# Side-chain edits at a nanobody–thioredoxin interface

A surface that mixes nonpolar and charged groups poses a chemical problem: a binder must cover the former without stripping water from the latter and leaving them unpaired. This site on a thioredoxin from Chloroflexota, spanning helix and strand, presented such a mixture to a nanobody. All structures and binding effects described here, however plausible, were computed rather than measured.

Target sequence: MADTYISVTNENFPEQVLQAPQLVVVYFAADKSNSCQIQEPEFVAVSKAYQDRVTFAKVNVENEEGLTNQYTIDGIPTLVFFKGGNEIYRIKGIMMRDKLRRQLEGVLLVASE

Starting nanobody: QVQLQESGGGLVQAGGSLRLSCAASGSTETPPAMGWYRQAPGKEREFVAAIFKMGYAVYRDSVKGRFTISRDNAKNTVYLQMNSLKPEDTAVYYCAAFFFGPSMTPRYWGQGTQVTVSS

Predicted structure:
């Protein structure tokens, strides 16, 4: 919890993600996944750079089958973008930090209009 | 190369309605977001509305409640239903398409359609 992202579960997802005032990026991941081990430092780096503008959250898919099924997460890592309580965009697979930042800026441009 | 074609503009009396359409062609993927901007003579182009392919819509405050944006993802087409039109809505309306790709977030513009609201 010293990280720049919030660990979310089915219990706190409504408050932390759906009711958030900012854009939320939710990282669906598993600790044992090789792809998520690659993604984690990239996600953390972007979360540090944008923590004043964007809320970052992580869902452990091994513990949160309900959320994983609800949002049809059929592969990890998956990043799902929420605004105003709604999913607006998603990225499947590994996304390195420079490319993730560029996609995030594009979403912010449209979503903050 | 993505091409955007607007239609539906015209002359309408204050209080009237118009529906703008914009079809995107030349792209292999559904645009993640599409929207509308407008530019009145002597003013900068300003945002009107945008909609993400998942249905989330964003509006300029001055049009909220009067304008409704929607899209047909199968046709890569965005619509702007404009109700209760006012003379201050007079402008050239430009369609925009947004692609949030890994390298760049390009914005493509249509050529514009004139909307004129007379009192």

Numbering is sequential along each chain and follows no antibody scheme. Each design was made from the running best and compared with it.

## F100S

With F100S in CDR3, the binder's predicted hold was far weaker. The phenylalanine had rested against target Y89, G106, V107 and V110, its backbone hydrogen-bonded to Y89 and Q103. The serine variant could not be placed reliably, probably because so much nonpolar surface was gone.

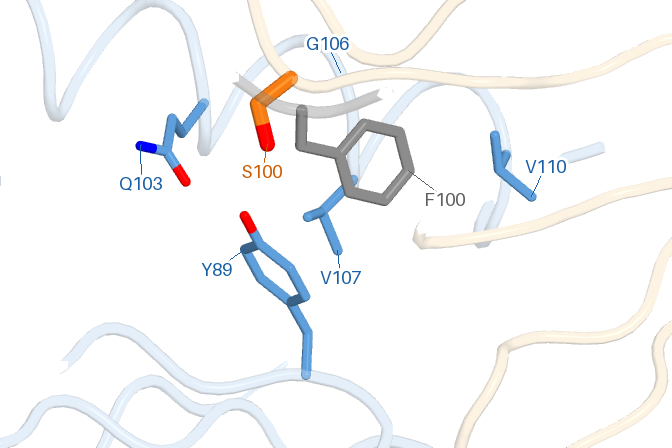
F100S laid onto the earlier pose, with the old side chain gray, the new one orange, and target Y89, Q103, G106, V107 and V110 blue. Throughout, dashed lines are the polar contacts of just the one model drawn; the text counts only contacts that most of the models share.

## F100Y

F100Y sent predicted binding steeply downward. Tyrosine kept the ring, yet no dependable binding geometry emerged. Its hydroxyl may have lacked room or a partner in this largely nonpolar patch.

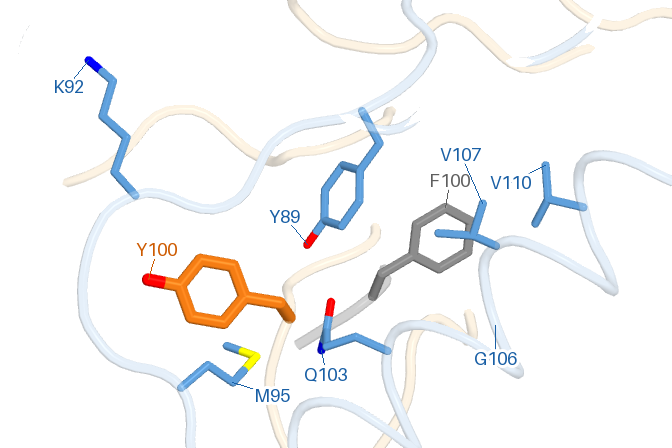
F100Y among target residues including Y89, G106, V107 and V110.

## F98L

The F98L variant was predicted to bind far worse. This CDR3 phenylalanine had lain against target V110, and leucine left the complex poorly defined. A smaller, branched side chain apparently could not stand in for the flat ring.

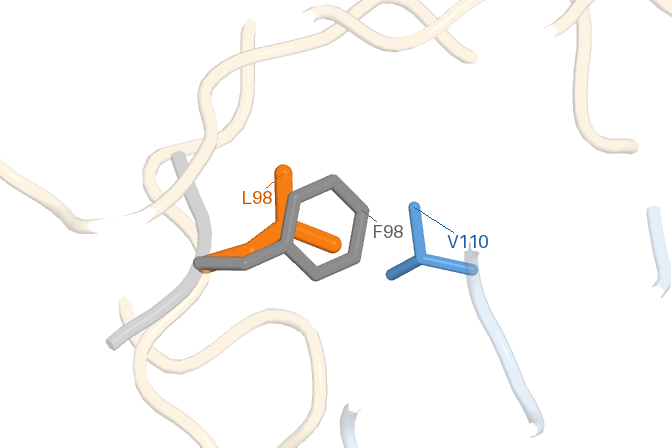
F98L beside target V110.

## A33L

For A33L in CDR1, the expectation was much worse binding. The alanine had also touched target V110, and with leucine the binder found no convincing placement, suggesting little room for extra bulk.

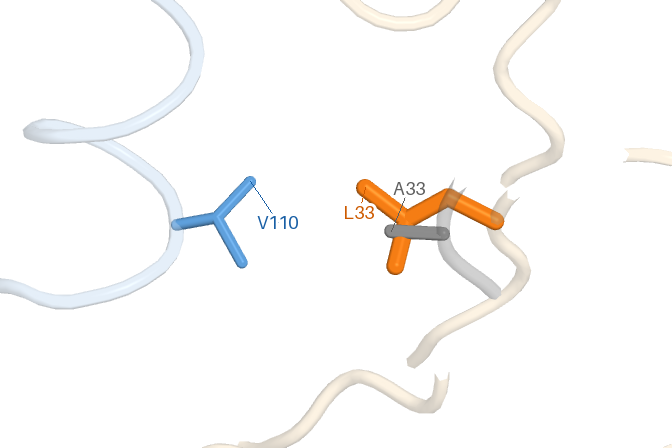
A33L beside target V110.

## M104G

In the CDR3 mutant M104G, modelled binding was greatly enhanced. Methionine had made no steady target contact, and glycine only grazed target R102. Elsewhere, binder P102 gained a backbone hydrogen bond to that arginine, while binder A33 lost contact with target V110. Removing methionine may have let the loop settle better. This design became the running best.

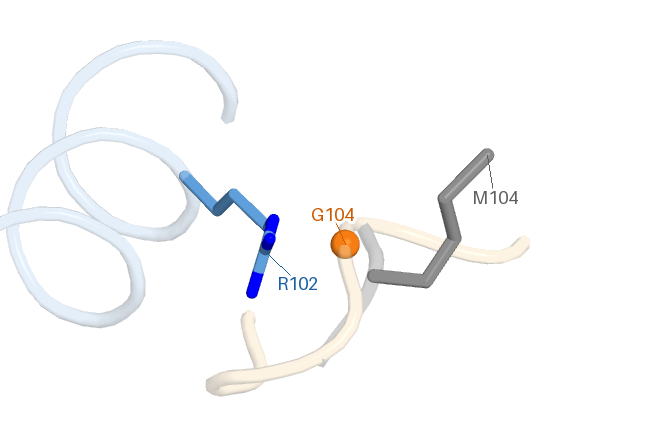
M104G beside target R102.

## M54T

With M54T in CDR2, the computed hold was stronger. Threonine kept methionine's contacts with target E87 and I88 and added a hydrogen bond to the E87 backbone. A short polar side chain plausibly suited a strand with accessible backbone groups. The edit was carried forward alongside M104G.

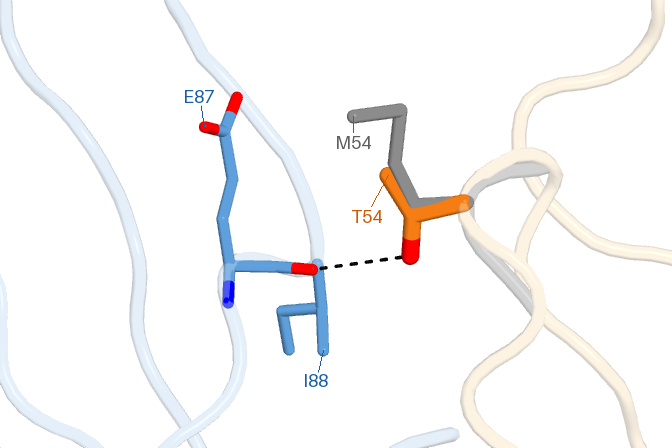
M54T with target E87 and I88.

## G104E

G104E moved predicted binding in neither direction appreciably. Glutamate made no steady contact where glycine had brushed target R102. Binder F100 lost its backbone bond to target Y89 but gained packing on Q103, and binder T105 left target G106. The tolerance suggested that the earlier gain owed more to losing methionine than to glycine's flexibility. Glycine was retained.

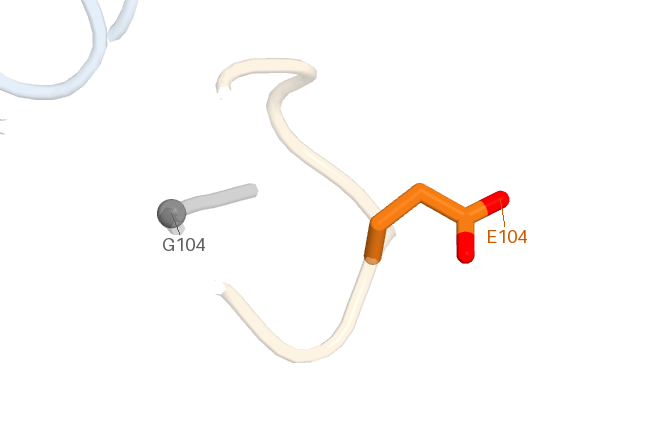
G104E, with the old binder laid onto the new pose and no target residue near enough to draw.

## Y56W

The Y56W variant was predicted to bind far worse. In CDR2, tryptophan kept tyrosine's contacts with target K83, N86 and I88, reached A111 and hydrogen-bonded to the K83 backbone. These added contacts did not explain the decline.

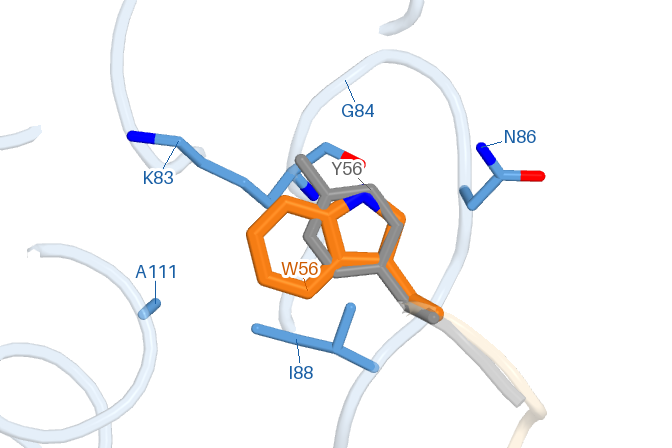
Y56W with target K83, G84, N86, I88 and A111.

## G101L

For G101L in CDR3, little change in binding was expected. Leucine, like glycine, only skimmed target R102 and Q103, although binder P102 now reached target M95. The added bulk probably stayed largely outside the interface, and the edit was not kept.

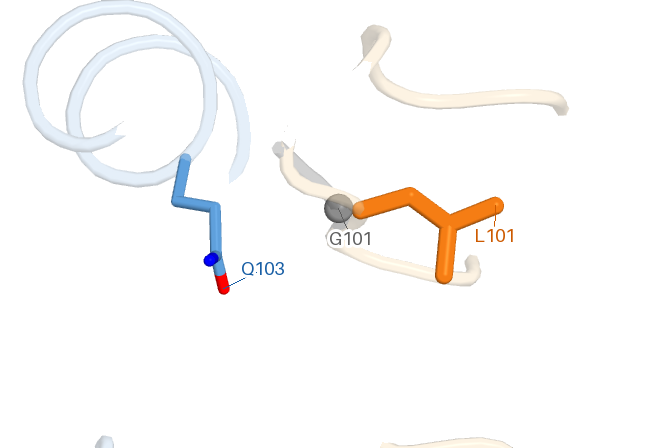
G101L beside target Q103.

## F52M

In mutant F52M, modelled binding was greatly diminished. The CDR2 ring had spanned target I88 on the strand and V107, V110 and A111 on the helix, whereas methionine reached only V107 and V110. Neighbouring contacts shifted too, with the hydrogen bond of binder T54 moving from target E87 to I88. The rigid ring seemed necessary to bridge strand and helix.

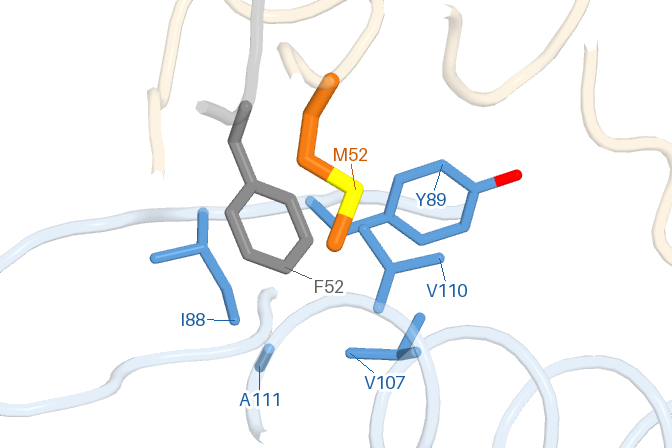
F52M with target I88, Y89, V107, V110 and A111.

## F98W

With F98W, the predicted hold was far weaker. Tryptophan still met target V110, but binder F100 lost its backbone bond to target Y89, and binder P102 lost its packing on target K99 and its bond to R102. The larger ring may have displaced the rest of CDR3.

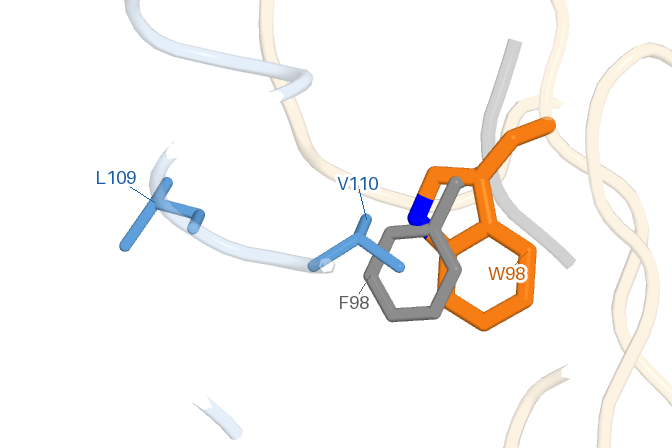
F98W with target L109 and V110.

## F98Y

For F98Y, the direction of computed binding was downward, though less steeply than with leucine or tryptophan. Contact with target V110 persisted, so the contacts offered no explanation. One possibility was the cost of placing a hydroxyl near nonpolar surface.

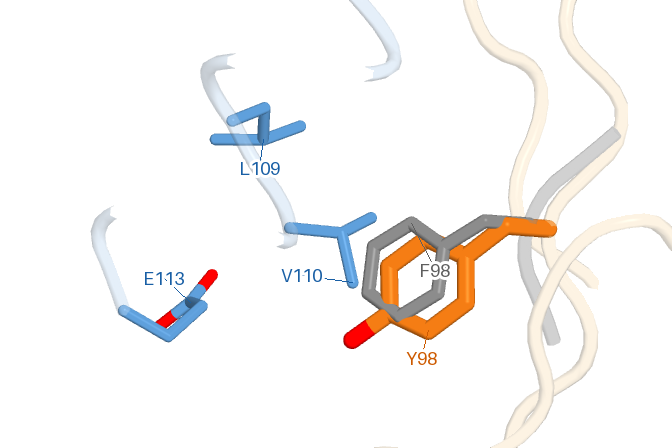
F98Y with target L109, V110 and E113.

## Y56N

The Y56N variant was predicted to bind far worse. Asparagine kept target I88 and hydrogen-bonded to the E87 backbone, but gave up K83 and N86, while contacts of binder T54 and F100 also changed. Together with Y56W, this suggested that tyrosine's size and shape mattered more than an extra hydrogen bond.

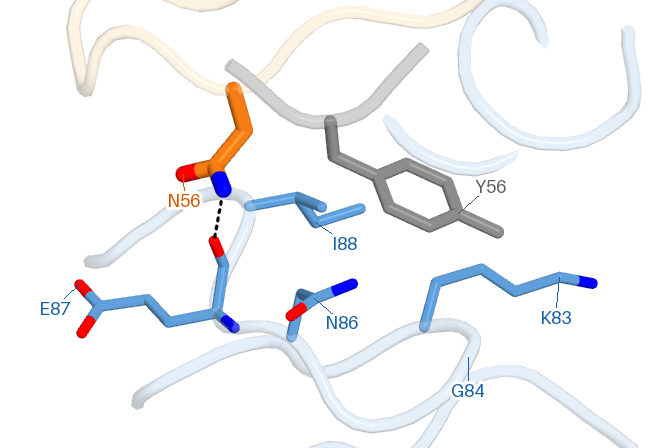
Y56N with target K83, G84, N86, E87 and I88.

## G101H

In short, G101H was expected to worsen binding. Histidine brushed target Q103 but no longer R102, and binder P102 reached target M95, as it had with leucine. Because leucine was tolerated, histidine's polarity or shape was a likelier cause than bulk alone.

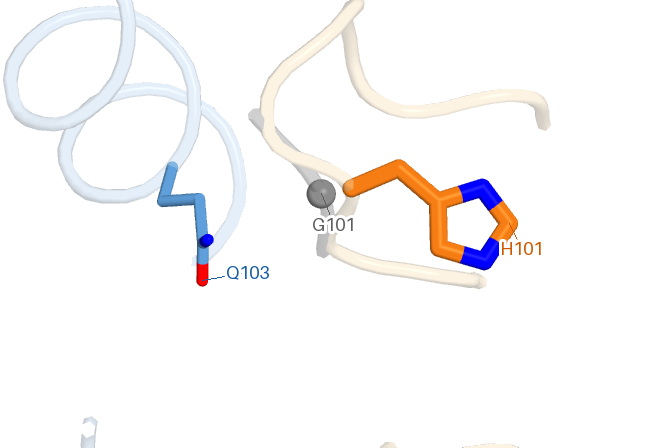
G101H beside target Q103.

## V58I

In the CDR2 mutant V58I, modelled binding was diminished. Valine had leaned on target E113, whereas isoleucine met A111, and binder F52 lost contact with target V107. The extra carbon may have disturbed the fit at the end of the helix.

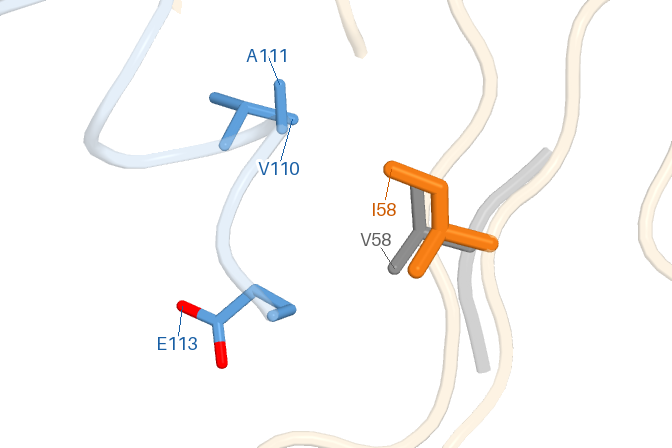
V58I with target V110, A111 and E113.

## P32D

With P32D in CDR1, the predicted hold was stronger. Aspartate lay against target Y89, as proline had. Binder Y56 gained contact with target G84 and binder P102 with target Q103, while binder F52 lost target V107. With no new hydrogen bond or salt bridge, the benefit may have come from a subtle reseating of the loops. The edit joined M104G and M54T in the running best.

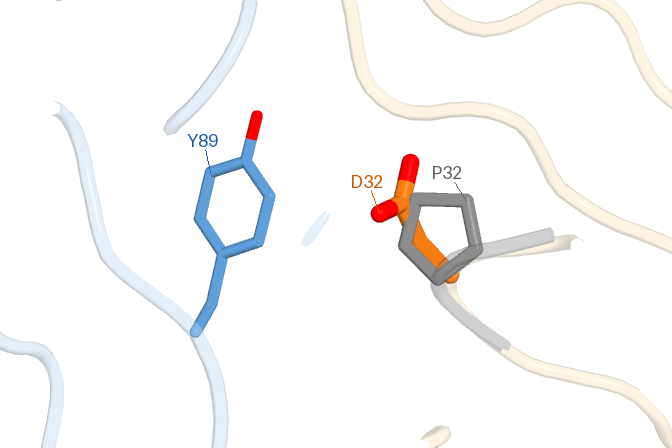
P32D beside target Y89.

## P102E

P102E moved computed binding downward. Proline had contacted target K99 and Q103 and made a backbone bond to R102, but glutamate merely grazed R102. Rearrangements elsewhere, including a hydrogen bond from binder D32 to target Y89, did not compensate. Proline's compact ring apparently suited this stretch of helix better than a charge opposite to its lysine and arginine.

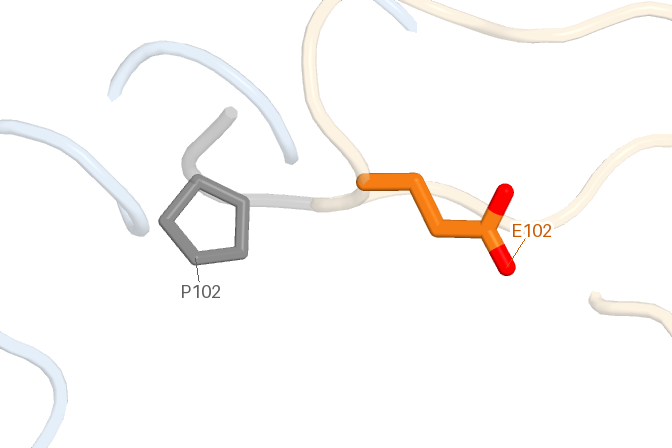
P102E, with the old binder laid onto the new pose and no target residue close enough to show.

## A50K

The A50K variant was predicted to bind worse. Where the CDR2 alanine had scarcely reached target V110, lysine pressed against it, hydrogen-bonded to the backbones of L109, V110 and S112, and formed a salt bridge with E113. Among other shifts, binder Y56 lost target G84 and binder F100 lost its backbone bond to target Y89. Desolvating and ordering the lysine may have cost more than its bonds returned.

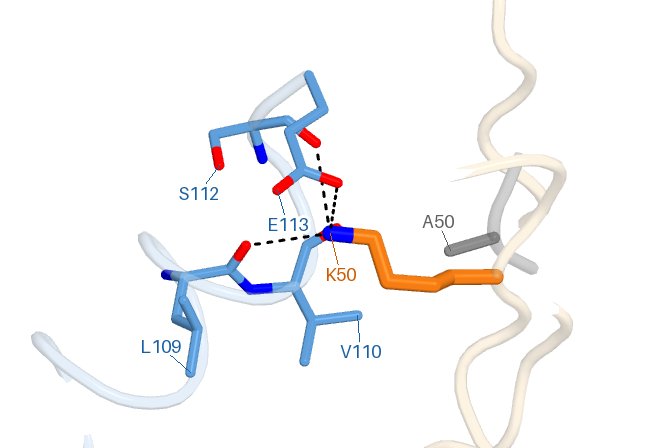
A50K with target L109, V110, S112 and E113.

## P32D, M54T and M104G together

The best design overall carried P32D, M54T and M104G. It was predicted to bind far better than the start, through a confidently modelled interface.

Final sequence: QVQLQESGGGLVQAGGSLRLSCAASGSTETPDAMGWYRQAPGKEREFVAAIFKTGYAVYRDSVKGRFTISRDNAKNTVYLQMNSLKPEDTAVYYCAAFFFGPSGTPRYWGQGTQVTVSS

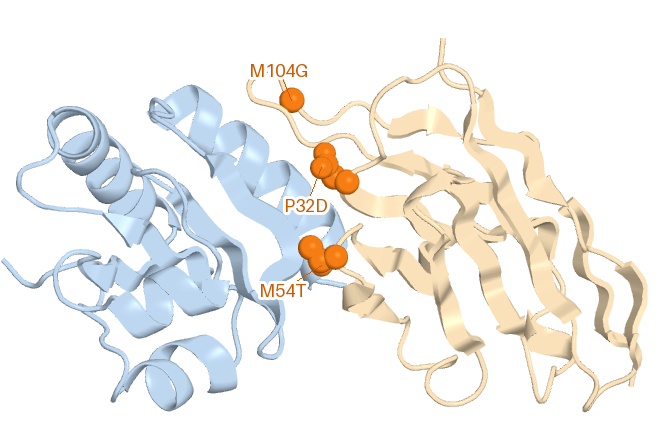
The final complex, with the target pale blue, the binder pale orange and the side chains changed by P32D, M54T and M104G as orange spheres.

The predictions favored a closely fitted aromatic core. Binder F52 and F100 bridged the target's strand at I88 and Y89 and its helix around V110, binder F98 covered target L109 and V110, and binder Y56 lay across target K83, G84, N86 and I88. Every replacement tried at these positions lowered predicted binding, even when it was another aromatic.

Around that core, the predictions favored compact binder residues: alanine at 33 and 50, valine at 58, proline at 102, aspartate at 32, and threonine at 54 to hydrogen-bond to the target's backbone. Position 101 accepted glycine or leucine, and 104 glycine or glutamate. They argued against histidine at 101, methionine at 104 and added bulk near target V110, and against assuming that a new hydrogen bond or salt bridge must improve a design.